Mutating a nanobody against a Spirochaetia anti-sigma factor antagonist

Target, an anti-sigma factor antagonist from Spirochaetia: MQIEVRNLERASILNLKGRLDLEHVARLSESVMEALNRSQKYIVLNMIDVTDISSTGIGRILQLSRECESRGAALALSDPSAVVEYVLDLARLKDIFQIYASDQEALEKLQR

Starting nanobody, numbered sequentially along the chain: EVQLVESGGGLVQAGGSLRLSCVASGIILEGRINAWYRQPPGNERDWVATILLDVARYADSVKGRFTVSRDNAKNTLYLQMNSLEPEDTATYYCWDYDDKIWGQGTLVTVSS

Computed backbone of the complex, before any changes:
């Protein structure tokens, strides 16, 4: 999994590429924690290029969302790939995350 | 070999309670997305509950009456079913997202 980071004034957009599973969740955690350490208020995980996601991947996103909240920040998902949409629907976990169709929509909704 | 084995089904009167168990072998359930589904006689398999970490989700028809839980030391998924109604009559299946595997099912019959 590769992560490309775009830092804005109050937000970081993390473009996730590839598999989000046990072997790769540490990289995701590091990137989110780096954004929090920069005092970012909004963290957007863009998932358009996510090719697979495991229980460990979904669980890590949940844990990171909670960490963001504990620090006064918010985390959302954007542009979920077809596989991410399928998994969240199948597992009935879609409504435990804030999910938006685009980075721009996520930023607009999170800033409220 | 990965297997999920349900038990605890039986005949119960309306208003009664049952606890279903699903013992896993060949995988460790901790940290996984696991679920209970049920198939009423002559109908399709319906979602009942999902668990991931400390998060549980329920179908509207069972919310407040059923509780999904997991004992990691016993590698066992549970479904506590209270205030049972005749409409709860079904074969109950446990499911693992990561390995895409079902148990054999356990029959629950609720009589009026």
């Amino acid at each position: 999994m590769q992560i490309e980071v775009r830092n804005l004034e109050r937000a970081s957009i993390l473009n996730l590429k590839g598999r989000l599973d046990l072997e790769h969740v540490a990289r995701l955690s590091e990137s989110v924690m780096e954004a929090l350490n920069r005092s970012q208020k909004y963290i957007v995980l863009n998932m358009i290029d996510v090719t697979d996601i495991s229980s460990t991947g979904i669980g890590r996103i949940l844990q990171l969302s909670r960490e963001c909240e504990s620090r006064g920040a918010a985390l959302a998902l954007s542009d979920p790939s077809a596989v991410v949409e399928y998994v969240l629907d199948l597992a009935r976990l879609k409504d435990i995350f804030q999910i938006y169709a685009s980075d721009q929509e996520a930023l607009e909704k999170l800033q409220r | 070999e990965v297997q999920l084995v349900e038990s605890g089904g039986g005949l119960v009167q309306a208003g009664g309670s049952l606890r279903l168990s699903c013992v896993a072998s060949g995988i460790i359930l901790e940290g996984r997305i696991n679920a209970w589904y049920r198939q009423p006689p002559g109908n399709e398999r319906d979602w009942v509950a999902t668990i991931l970490l400390d998060v549980a989700r329920y179908a509207d028809s069972v919310k407040g009456r059923f509780t999904v839980s997991r004992d990691n030391a016993k590698n066992t998924l549970y479904l506590q079913m209270n205030s049972l109604e005749p409409e709860d009559t079904a074969t109950y299946y446990c499911w693992d997202y990561d390995d895409k595997i079902w148990g054999q099912g356990t029959l629950v019959t609720v009589s009026s």

All structures here are modeled rather than measured, so every effect on binding is a prediction.

1. Problem: What does I33D+R57Y do to the starting design? Solution: It is predicted to be strongly deleterious. The binder's Ile33, in CDR1, lies against target Ser55, Ile58, Ala91 and Leu93, while its Arg57, in CDR2, forms a salt bridge with target Asp95. The candidate has no reliable pose. Burying a charge in a greasy patch and losing the bridge are both plausible causes.

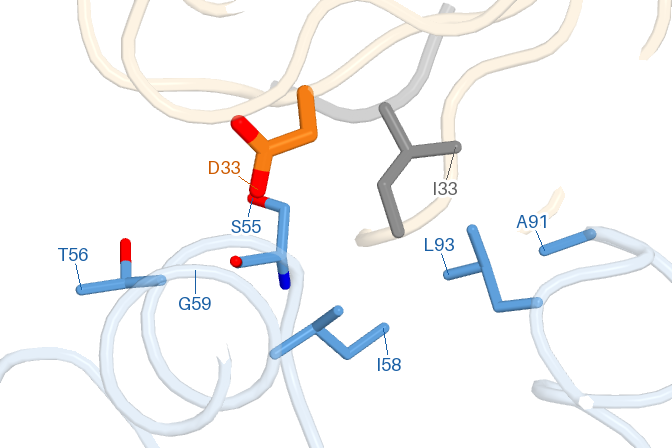
I33D near target Ser55, Ile58, Ala91 and Leu93, with the old side chain gray, the new one orange and target residues blue. Each close-up shows one of several predicted models, with close polar atoms joined by dashes; the text goes by what most predictions agree on, which may be fewer bonds.

2. Problem: How does I33D+L52I+R57N compare with the starting design? Solution: It is far inferior by the score, and cannot be placed with confidence. Besides repeating the charge at 33 and removing the cation at 57, it reshapes CDR2's Leu52, which rests on target Ile58, Gly59 and Leu93. No single mutation can be blamed.

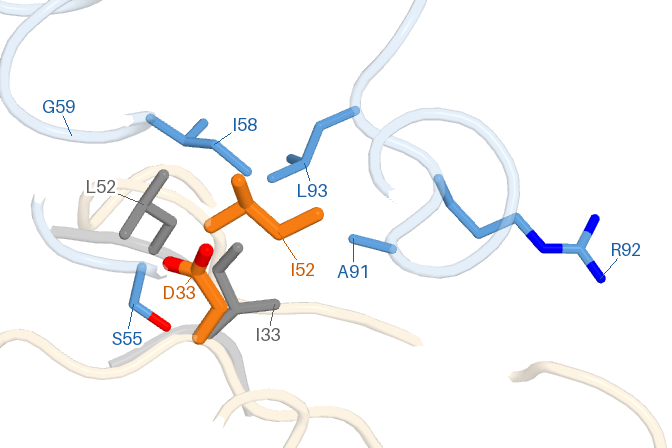
L52I and I33D, overlaid on the earlier pose, near target Ile58, Gly59 and Leu93.

3. Problem: What is the effect of R32V+T50M? Solution: The pair is predicted to be severely damaging. Val32 in CDR1 gains contact with target Thr56, but Met50 in CDR2 lacks the hydrogen bond from Thr50 to the backbone of target Ala91. The binder's Ile33 also loses target Ile58 and Ala91, so the longer methionine may disturb neighboring packing.

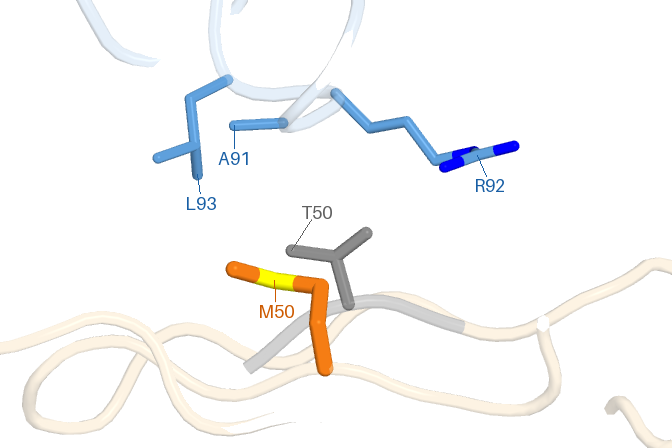
T50M beside target Ala91, Arg92 and Leu93.

4. Problem: How does R57K+Y97L fare? Solution: This candidate is a better predicted binder and becomes the template, the design on which further mutations are made. Lys57 keeps the salt bridge to target Asp95, though not the contact with Ile96. In CDR3, Leu97 gives up tyrosine's hydrogen bond to the target Ile53 backbone and its contacts with Ser54 and Leu90, keeping Val87 and adding Ala91. A compact aliphatic group may suit this nonpolar spot, but either mutation could supply the gain.

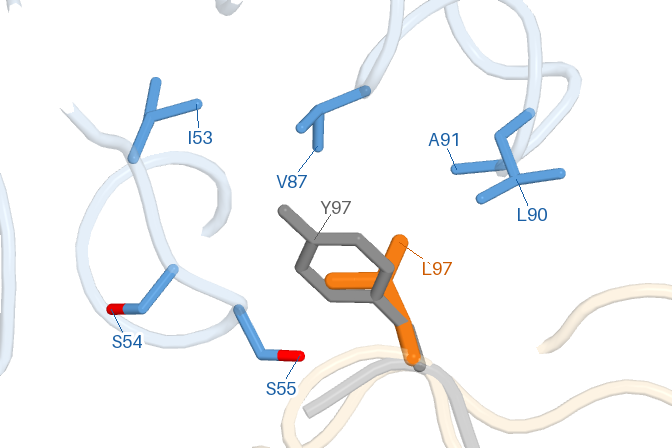
Y97L among target Ile53, Ser54, Val87, Leu90 and Ala91.

5. Problem: What follows from L52V+K57R+D98S? Solution: The combination is predicted to be highly deleterious. The shorter Val52 retains target Leu93 but no longer reaches Ile58 or Gly59. In CDR3, Ser98 keeps one hydrogen bond to target Ser55 but loses the one Asp98 makes to its backbone. Arg57 regains target Ile96, which apparently cannot offset these losses.

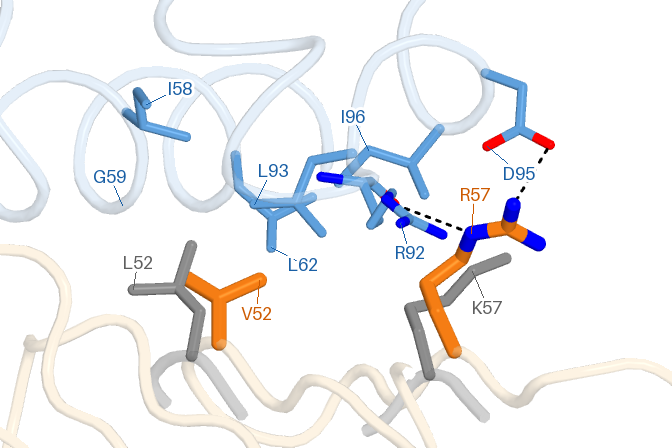
L52V and K57R near target Ile58, Gly59, Leu93, Asp95 and Ile96.

6. Problem: What does G31H do in CDR1? Solution: It is predicted to be beneficial, and His31 joins the template. Both glycine and histidine only graze target Ser55 and Thr56, so the contacts do not explain the gain. Replacing a flexible glycine might steady the loop.

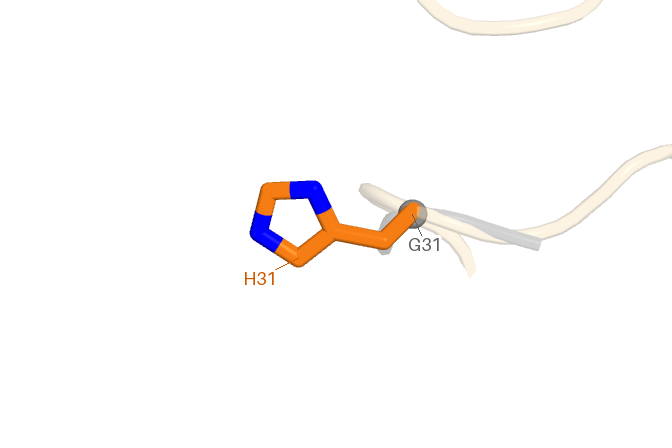
G31H, with no target residue close enough to be drawn.

7. Problem: How does L52K+V55N+L97Q compare with the template? Solution: It is a much poorer predicted binder, with no dependable pose. Three nonpolar binder side chains turn charged or polar: Leu52, the lightly engaged Val55 in CDR2, and Leu97. Facing target residues such as Ile58, Leu93 and Val87, the replacements would probably shed water without finding polar partners.

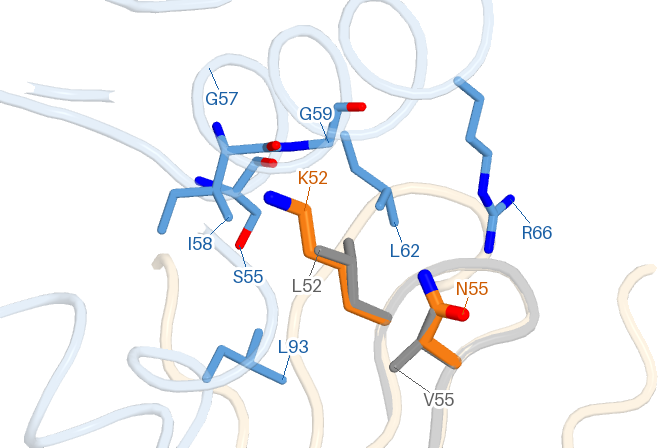
L52K and V55N, overlaid on the earlier pose, near target Ile58, Leu62, Arg66 and Leu93.

8. Problem: What comes of T50A+L52P+D54S, all in CDR2? Solution: The set is predicted to be very damaging. Ala50 loses the hydrogen bond to target Ala91, Pro52 holds only target Leu93, and Ser54 gives up the salt bridge between binder Asp54 and target Arg66. The pose shifts, and new contacts, including framework Tyr37 with target Leu90, seem too little to compensate.

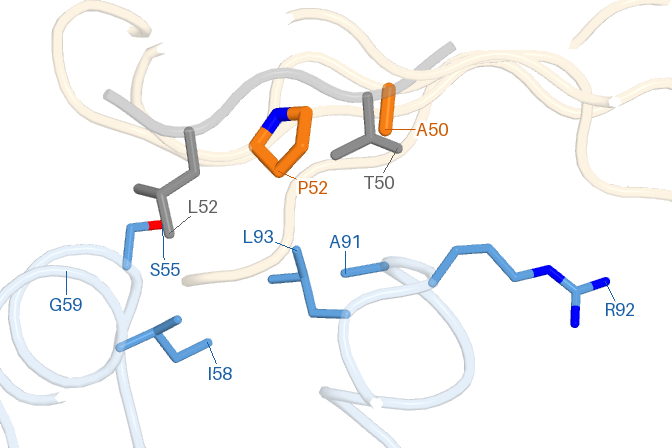
L52P and T50A near target Ile58, Gly59, Ala91 and Leu93.

9. Problem: What is the effect of L53V alone? Solution: The candidate is far inferior by the score. Leu53, in CDR2, lies against Gly59 and Gln63 on a target helix, whereas valine makes no lasting contact. Glycine leaves the helix surface open, and leucine's extra reach probably lets it cover that surface.

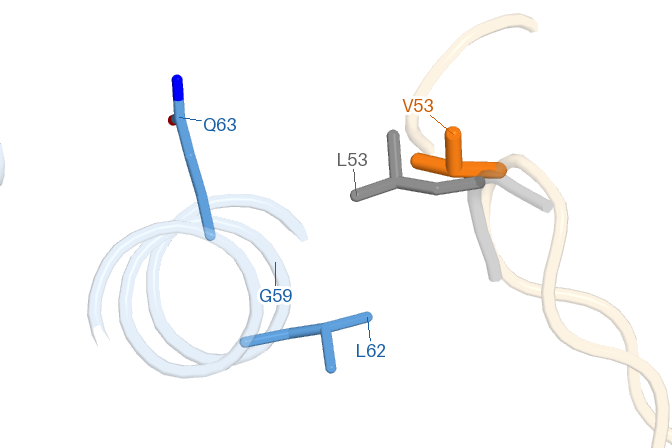
L53V opposite target Gly59, Leu62 and Gln63.

10. Problem: How does L53F+L97G fare? Solution: It is predicted to be strongly deleterious. Phe53 keeps target Gly59 but loses Gln63, while Gly97 leaves target Ala91 and scarcely meets Val87. Some contacts appear elsewhere, but binder Ile33 and Leu52 each lose a partner. A poorly fitting ring, a gap at 97 or both could be responsible.

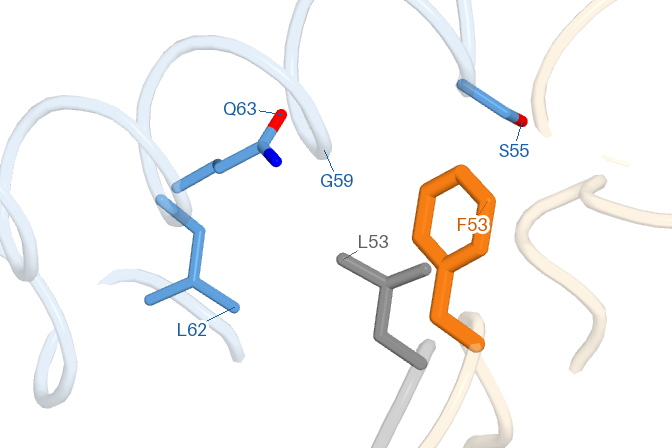
L53F near target Gly59, Leu62 and Gln63.

11. Problem: What does L97F do by itself? Solution: It gives a poorer predicted binder. Phe97 keeps target Val87 and Ala91 and adds Leu90, so lost contacts are not the explanation. The rigid ring may fit this spot less comfortably than leucine.

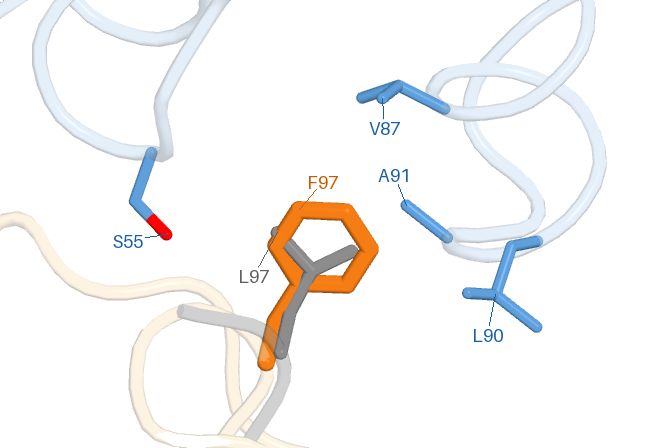
L97F beside target Val87, Leu90 and Ala91.

12. Problem: How does H31L+L53Q+K57L compare? Solution: It is inferior by the score. Leu31 stays peripheral, Gln53 keeps target Gln63 but loses Gly59, and Leu57 trades the salt bridge with target Asp95 for nonpolar contact with Leu93 and Ile96. That trade may be unfavorable, though packing also changes around binder Ile33, Leu52 and Leu97.

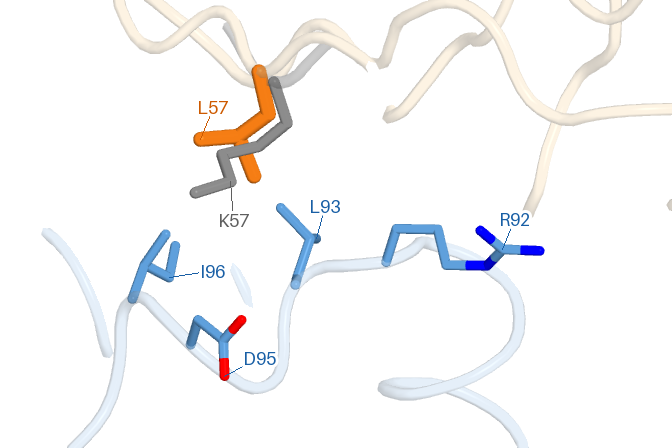
K57L near target Leu93, Asp95 and Ile96.

13. Problem: What results from N34T+T50V+V55Y? Solution: The trio is predicted to be advantageous, and all three enter the template. Tyr55 settles against target Leu93 and Ile96, which valine only brushes. Val50 forfeits the hydrogen bond to target Ala91, showing that it is dispensable here, and CDR1's position 34 has no stable contact before or after. Binder Lys57 gains a hydrogen bond to the target Arg92 backbone, and Leu97 gains target Leu90. Fuller coverage by tyrosine is a plausible reason, but it is not tested alone.

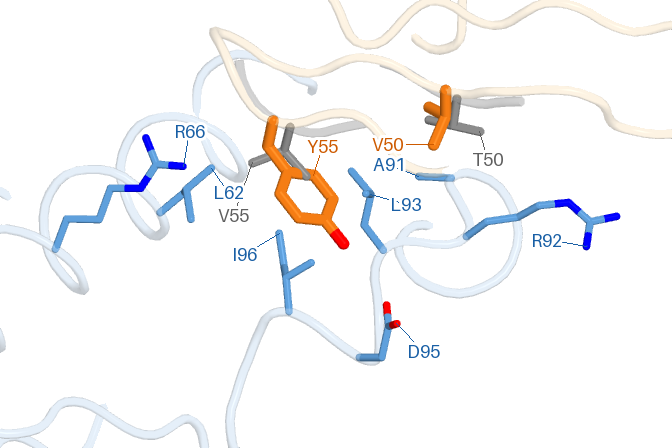
V55Y and T50V near target Ala91, Leu93 and Ile96.

14. Problem: What does R32N+L52S+D98F do to the new template? Solution: It is predicted to be severely damaging, and no trustworthy pose emerges. Binder Arg32 has little contact to lose. Serine, however, is too small and polar to replace Leu52 against target Ile58, Gly59, Leu62 and Leu93, and phenylalanine cannot reproduce Asp98's hydrogen bonds to target Ser55. Either loss could unseat the binder.

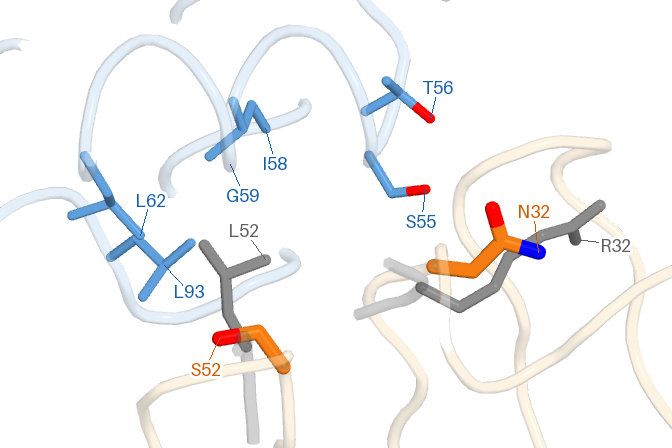
L52S and R32N near target Ser55, Ile58, Gly59, Leu62 and Leu93.

15. Problem: What is the effect of L53G? Solution: It is predicted to be deleterious. Contact with target Gly59 and Gln63 disappears, again suggesting that leucine's reach matters. The penalty is milder than valine's on an earlier template, a difference the contacts leave unexplained.

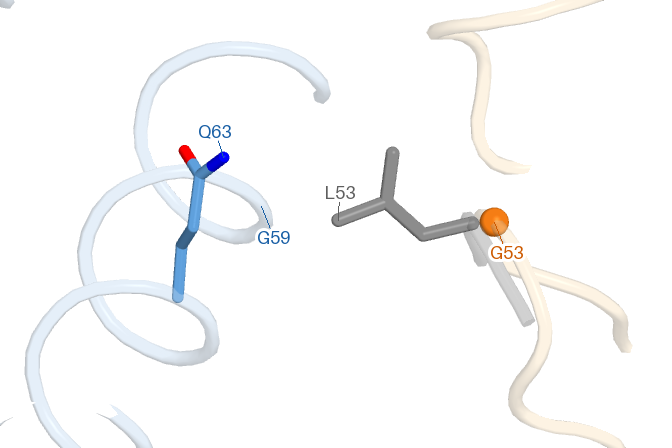
L53G opposite target Gly59 and Gln63.

16. Problem: How does D98S fare on its own? Solution: The candidate is a much poorer predicted binder. Ser98 retains one hydrogen bond to target Ser55 but loses the bond to its backbone and the close packing. Aspartate's two oxygens probably grip this end of the helix better than one hydroxyl can. This mutation may also account for much of candidate 5's decline.

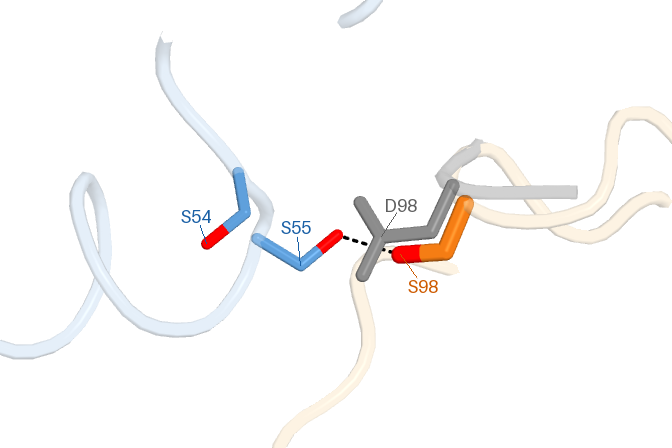
D98S beside target Ser54 and Ser55.

17. Problem: What follows from H31N? Solution: It is predicted to be neutral, and the template keeps His31. Asparagine skims target Ser55 and Thr56 just as histidine does, so the earlier gain probably does not depend on the histidine ring.

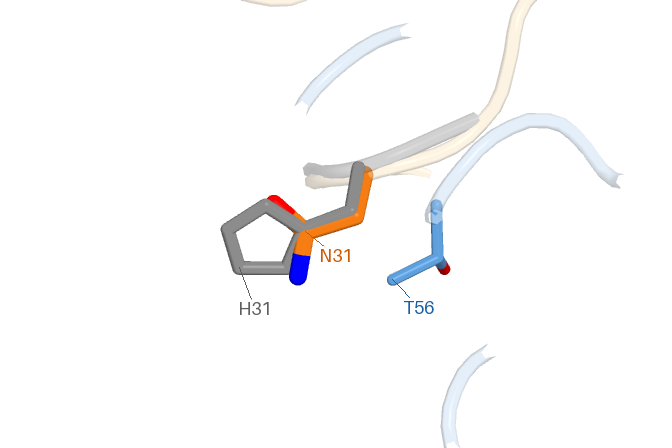
H31N near target Thr56.

18. Problem: How does V50Y+D54E compare with the template? Solution: It is far inferior by the score. Tyr50 reaches target Arg92, while binder Leu52 and Tyr55 both lose target Leu93, suggesting crowding. Glu54 keeps the negative charge but not the salt bridge to target Arg66, perhaps because it is too long. The two effects cannot be separated.

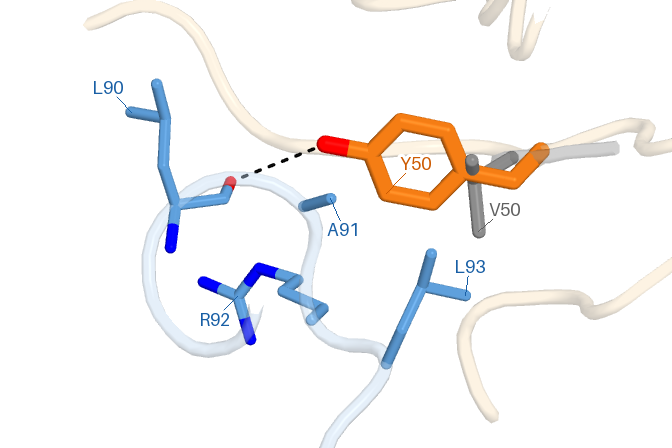
V50Y beside target Ala91, Arg92 and Leu93.

The best design is candidate 13, which carries G31H+N34T+T50V+V55Y+R57K+Y97L. It has a confidently modeled interface and is a far better predicted binder than the start.

Final sequence: EVQLVESGGGLVQAGGSLRLSCVASGIILEHRITAWYRQPPGNERDWVAVILLDYAKYADSVKGRFTVSRDNAKNTLYLQMNSLEPEDTATYYCWDLDDKIWGQGTLVTVSS

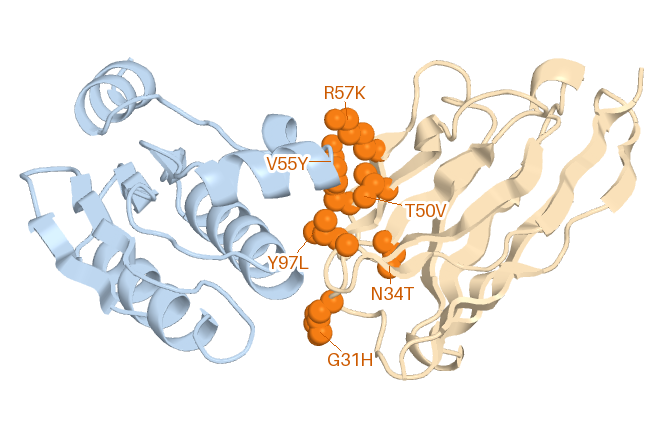
The final complex, with the target pale blue, the binder pale orange and side chains that differ from the start shown as orange spheres.

The predictions favor a binder that covers the target's nonpolar patch around Ile58, Leu90 and Leu93 with well-fitted side chains: Ile33, Leu52, Tyr55 and Leu97, supported by Trp95. Binder Leu53 covers target Gly59 and Gln63, and Trp47 rests against target Arg92. Around this patch, they favor Asp98 hydrogen bonding to target Ser55, Asp54 pairing with target Arg66, and Lys57 pairing with target Asp95. Single mutations directly support Leu53, Leu97, Asp98 and histidine or asparagine at 31; the other preferences rest on combined mutations or contacts alone.

The predictions argue against shortening Leu53 or Asp98 and against phenylalanine at 97. Less directly, they discourage charged or polar residues at 33 and 52, smaller residues at 52, bulk at 50, and breaking either salt bridge.